# Nanobody mutations at a factor H binding protein domain

The target is a factor H binding protein domain-containing protein from Pasteurellaceae.

Target sequence: MKLFKLSLLTLSIGLLAACGSGGGSGDSSVPAGNNSSVNGNPTTDVSVKTDTKSIDLVAEQYKEQVKEAKRIQLADGTELELIDYPVGVVQKDVADGKVKGINLPYSVVGAWLPNNVKVDKEGVVIDPRVDQEDFDIFGLSTTKDQIPVSGVAQYNGYSLGAIASGKLQLNVDFGNKTVDGKLYERKFDNGQNLPDIILTKGVITQGAENIKEKDVMAFGGVATYKGVNGIYSGAFMGPNAEEVVGAVGSEEHGIYEAFAGQRGDIKQ

Starting nanobody, numbered sequentially along its chain: QLQLVESGGGLVQAGGSLRLSCTASGSDYVMGWFRQGPGKEREFVAYIKVGNGRTYYADSVKGRFTISRDNAKNTLYLQMNSLKSEDTAVYYCAAALFNGFINAVWGKGTRVTVSS

Every structure and outcome here comes from computational prediction, not from measurement.

## The acidic patch and its surroundings

What happens when the nanobody takes two mutations, tyrosine 47 to phenylalanine and arginine 54 to tyrosine?

Prediction: Binding is expected to be far weaker, so the start remains the working design. Arg54 forms a salt bridge with target Asp134, which tyrosine cannot, while Tyr47 has no stable contact. The lost charge may matter, but the mutant cannot be placed reliably enough to tell.

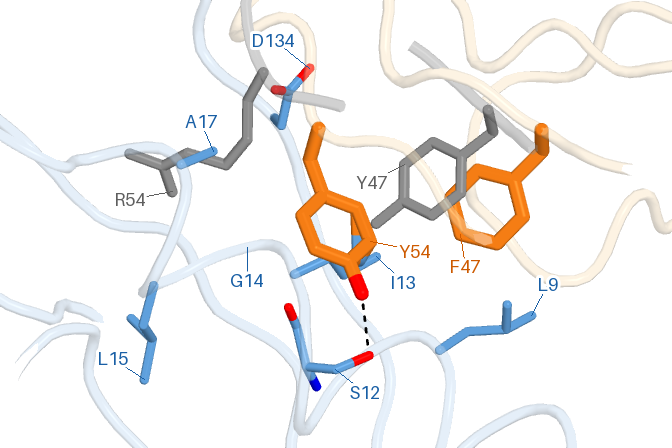
Arginine 54 to tyrosine and tyrosine 47 to phenylalanine, with old side chains gray, new ones orange and target residues, including Asp134, blue. Each close-up shows one of several predicted models, with close polar atoms joined by dashes; some don't hold up in repeat predictions, and the text doesn't count them.

What about aspartate 28 to arginine with asparagine 52 to serine?

Prediction: Modelled binding is stronger, and this becomes the working design. Arg28 rests against target Ile231, where Asp28 had no lasting partner. Ser52 keeps the hydrogen bond to target Asp134 and adds one to Asp131, as suits a small hydroxyl donor between carboxylates. The nanobody also shifts and gains framework contacts; either mutation could be responsible.

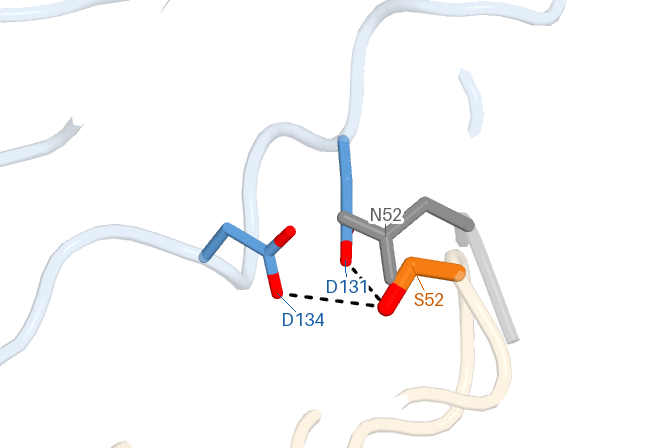
Asparagine 52 to serine, with target Asp131 and Asp134.

How does the design fare with serine 27 to threonine and glycine 100 to asparagine?

Prediction: The computed effect is negative, and neither is kept. As the pose moves, position 27 trades target Phe4 for Glu251. Gly100 only grazed target Asn210 and Ile211, whereas Asn100 meets Ile137, possibly a poor partner for a polar amide.

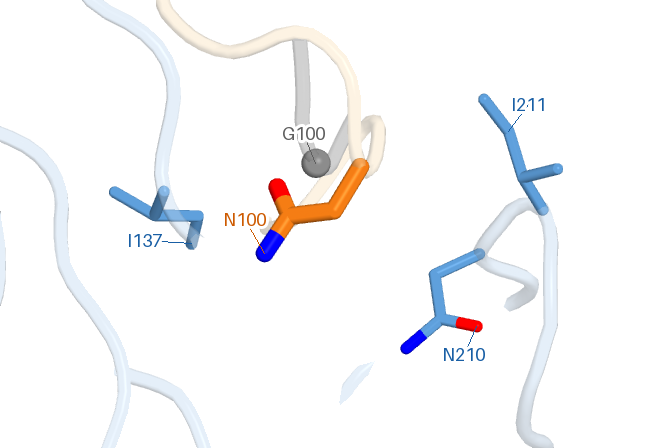
Glycine 100 to asparagine, with target Ile137, Asn210 and Ile211.

What follows from lysine 49 to asparagine and asparagine 99 to proline?

Prediction: Expected binding is much weaker, and both are dropped. Lys49's salt bridges to target Asp134 and Asp136 disappear, as does Asn99's hydrogen bond to the backbone of target Ile137. The replacements hardly reach the target, and the displaced nanobody also loses Arg54's salt bridge, which probably leaves the acidic patch short of partners.

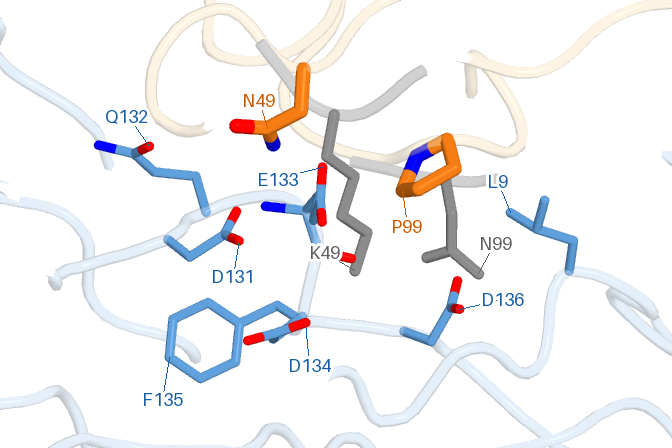
Lysine 49 to asparagine and asparagine 99 to proline, with target Glu133, Asp134, Phe135 and Asp136.

What do serine 52 to asparagine and asparagine 99 to arginine do together?

Prediction: Binding comes out weaker in the model, so the working design stands. Arg99 forms salt bridges with target Asp134 and Asp136 but gives up the bond to the Ile137 backbone. Asn52 bonds to target Asp131 alone, and framework contacts rearrange. Extra charge pairs apparently do not cover these losses.

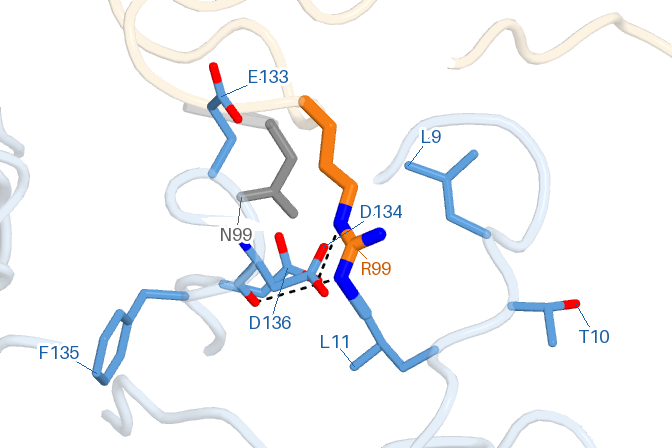
Asparagine 99 to arginine, with target Leu11, Asp134 and Asp136.

## The strand surface from Tyr256 to Ile137

What is the effect of tyrosine 29 to phenylalanine with tyrosine 56 to glutamate?

Prediction: Computed binding is about the same, and the pair is not adopted. Phe29 still lies against target Tyr256 but loses Tyr29's other contacts, including a hydrogen bond to the Ile255 backbone. Position 56 goes from brushing target Asp136 to no stable contact. An aromatic ring may be enough at position 29.

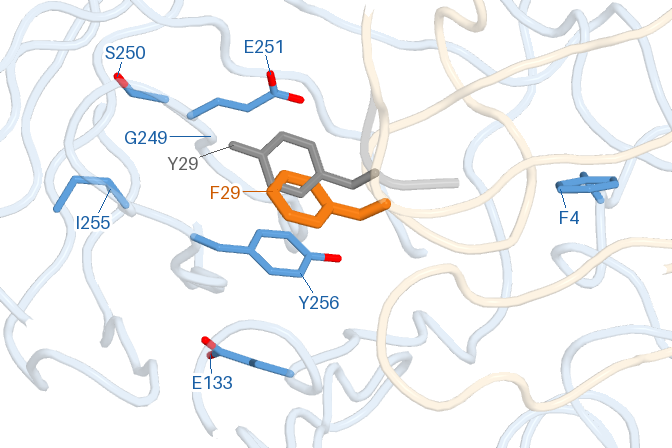
Tyrosine 29 to phenylalanine, with target Gly249, Ile255 and Tyr256.

How about tyrosine 47 to phenylalanine with phenylalanine 98 to glutamate?

Prediction: The modelled effect is strongly negative, and both are discarded. Tyr47 only skims target Asp136, but Phe98 covers Ile137, Ser233, Gly234 and Gly246, an uncharged surface where burying a carboxylate should be costly. That explanation is tentative: the mutant has no reliable pose, and neither did the earlier design with Phe47.

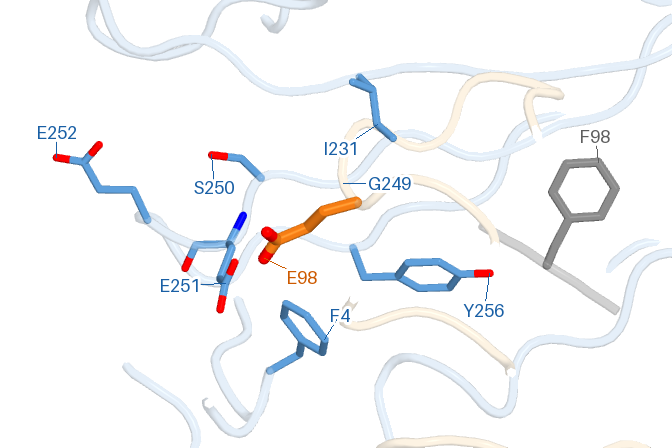
Phenylalanine 98 to glutamate, laid onto the working design's pose, with target Ile231, Gly249 and Tyr256.

Where do tyrosine 29 to isoleucine and valine 50 to phenylalanine lead?

Prediction: They give weaker predicted binding and are set aside. Of Tyr29's target partners, Ile29 retains only Tyr256. Phe50 loses Val50's contact with target Phe4 and scarcely reaches Asp131. The nanobody's Leu97 also loses its backbone hydrogen bond to target Tyr256, suggesting that the new shapes unsettle another loop.

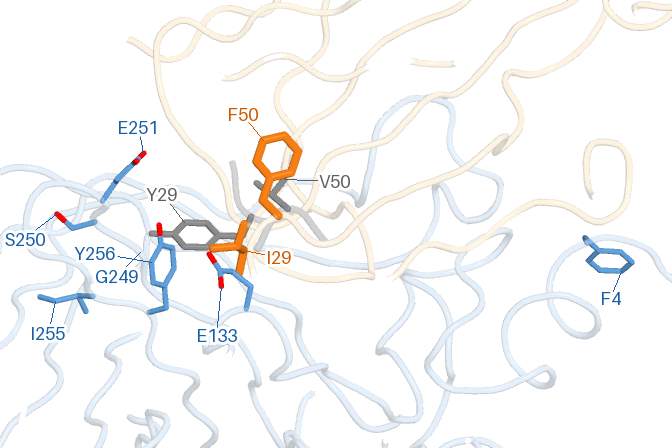
Tyrosine 29 to isoleucine and valine 50 to phenylalanine, with target Phe4, Glu133 and Tyr256.

What comes of glycine 100 to leucine and isoleucine 102 to valine?

Prediction: Binding is computed to be far stronger, and both join the working design. Where glycine made little contact, Leu100 lies against target Ile137 and Asn210. Val102 keeps the backbone hydrogen bond to target Ser233 and exchanges Ala235 for Ala208, Ala218 and Gly234. A better nonpolar fit is the likely reason, though the two contributions cannot be separated. The nanobody's Arg42 and Arg54 also gain salt bridges, while Glu41 loses one.

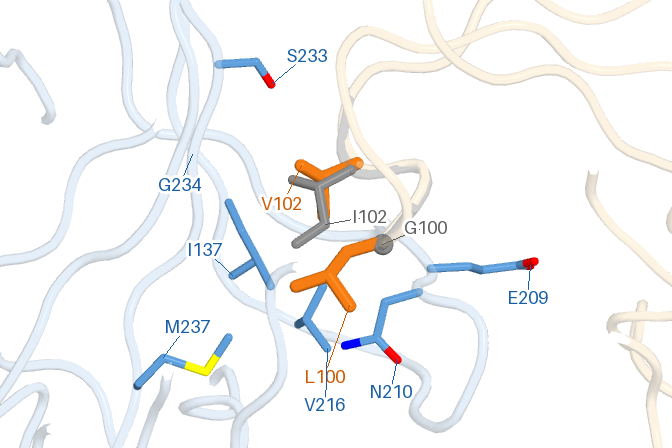
Glycine 100 to leucine and isoleucine 102 to valine, with target Ile137, Asn210, Ser233 and Gly234.

How does this design respond to tyrosine 29 to arginine and leucine 97 to phenylalanine?

Prediction: The expected effect is large and negative, so neither stays. Leu97 touches target Ile231, Tyr232, Ser233 and Ala247, and its backbone bonds to Tyr256. Phe97 moves to target Val248 and Gly249 and loses that bond, perhaps because the ring fits poorly. Arg29 stays by target Glu133 and Tyr256 but leaves Gly249.

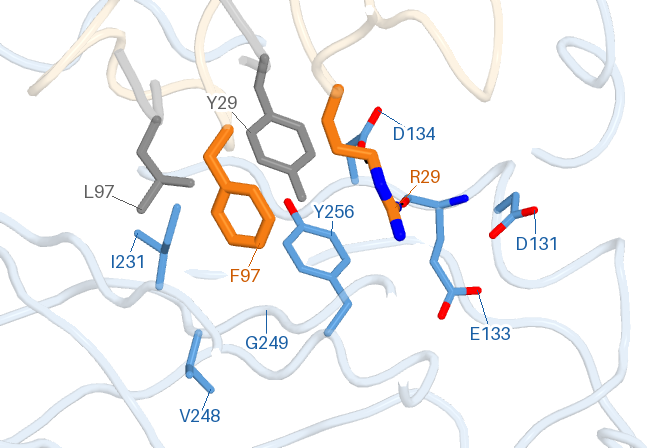
Leucine 97 to phenylalanine and tyrosine 29 to arginine, with target Glu133, Ile231, Val248 and Tyr256.

And if tyrosine 29 to arginine is paired with leucine 97 to valine?

Prediction: Modelled binding is again far weaker, leaving the working design unchanged. Val97 keeps the bond to target Tyr256 but no longer reaches Tyr232 or Ala247. Arg29 bonds to the target backbone at Val130 and Glu133. Valine may be too short, although the shared Arg29 could account for both results.

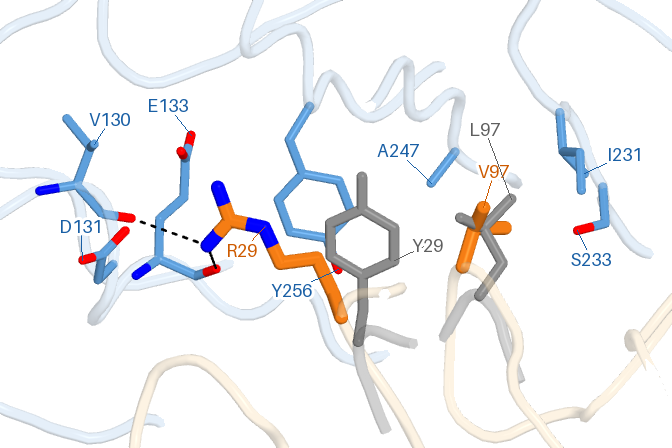
Leucine 97 to valine and tyrosine 29 to arginine, with target Val130, Glu133, Ala247 and Tyr256.

## The loop around Asp131 and Asp134

What changes with lysine 49 to asparagine and serine 52 to asparagine?

Prediction: Computed binding weakens, and the pair is dropped. Asn49 reduces the salt bridge with target Asp136 to a hydrogen bond and loses lysine's bonds to the target backbone. Asn52 touches target Asp134 but lacks serine's bonds to it and Asp131. The acidic patch seems less well matched.

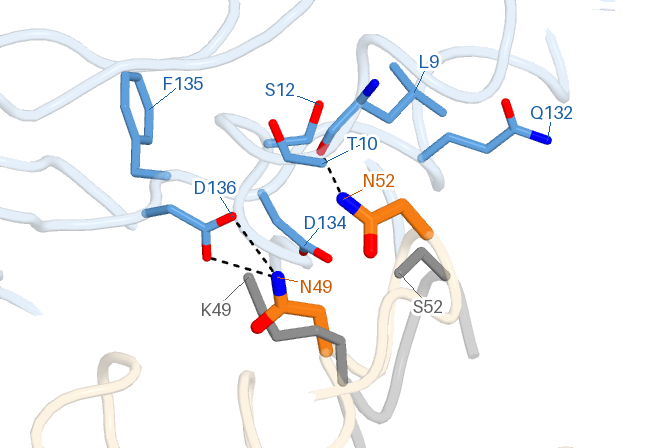
Lysine 49 to asparagine and serine 52 to asparagine, with target Asp134, Phe135 and Asp136.

What results from valine 50 to tyrosine and glycine 51 to histidine?

Prediction: The effect is negative in the model, and neither is retained. Both original residues make little or no contact. Tyr50 just brushes target Glu133, while His51 meets Phe4 and Glu133. The nanobody's Arg42 and Phe98 lose contacts elsewhere, but the local changes offer no clear explanation.

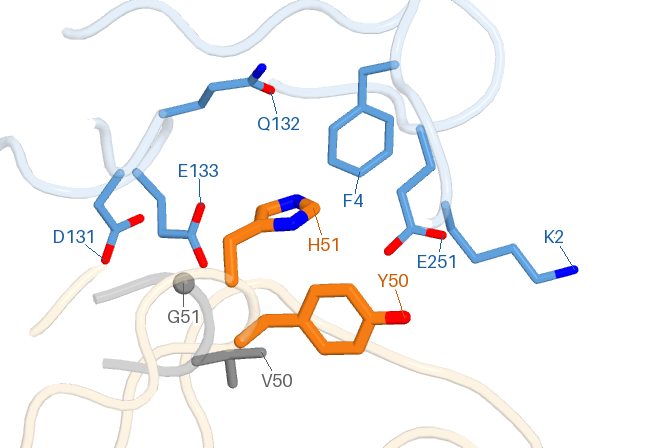
Valine 50 to tyrosine and glycine 51 to histidine, with target Phe4, Asp131 and Glu133.

## The strands around Ser233

How do leucine 97 to isoleucine and valine 102 to asparagine compare with the working design?

Prediction: Expected binding is much weaker, so neither is carried forward. Ile97 keeps target Ile231, Ala247 and the Tyr256 bond, but trades Tyr232 and Ser233 for Val248. Asn102 bonds to the backbone of target Phe219 and loses the Ser233 bond. Altered branching, or an amide beside target Ala208 and Ala218, may push the loop out of place.

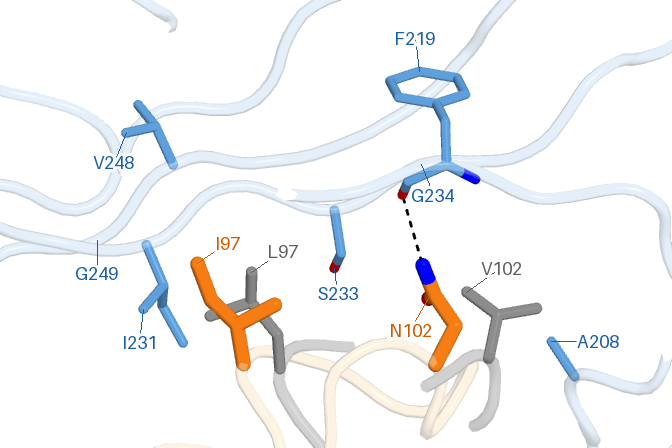
Leucine 97 to isoleucine and valine 102 to asparagine, with target Ala208, Phe219, Ile231 and Ser233.

## The whole interface

The best design combines aspartate 28 to arginine, asparagine 52 to serine, glycine 100 to leucine and isoleucine 102 to valine. Its predicted binding is far stronger than the start's, and its interface is modelled with confidence.

Final sequence: QLQLVESGGGLVQAGGSLRLSCTASGSRYVMGWFRQGPGKEREFVAYIKVGSGRTYYADSVKGRFTISRDNAKNTLYLQMNSLKSEDTAVYYCAAALFNLFVNAVWGKGTRVTVSS

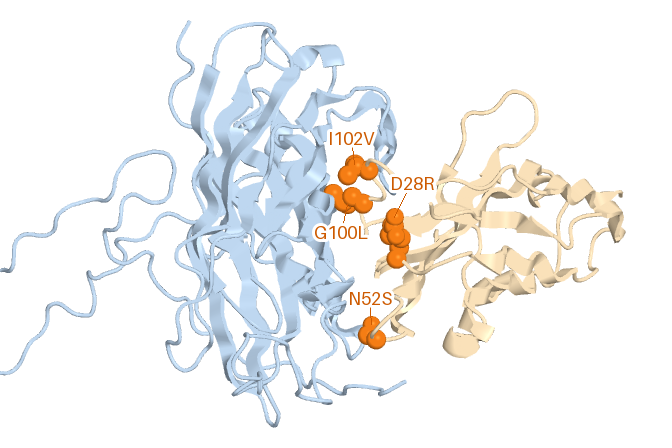
The final complex, with the target pale blue, the nanobody pale orange and side chains that differ from the start as orange spheres.

Against the target's strands, the predictions favor nonpolar nanobody side chains: Leu97 by Ile231, Phe98 and Leu100 on Ile137, and Val102 by Ala208 and Ala218. Among them, Asn99 supplies a hydrogen bond to the target backbone. For target Asp131, Asp134 and Asp136, they favor positive Lys49 and Arg54 with the small donor Ser52. An aromatic residue at nanobody position 29 suits target Tyr256.

Since the mutations come in pairs, individual preferences remain inferences. The predictions disfavor designs that remove those positive charges, reshape Leu97, replace Asn99 with proline or arginine, enlarge positions 50 and 51, or put polar side chains at 98, 100 or 102.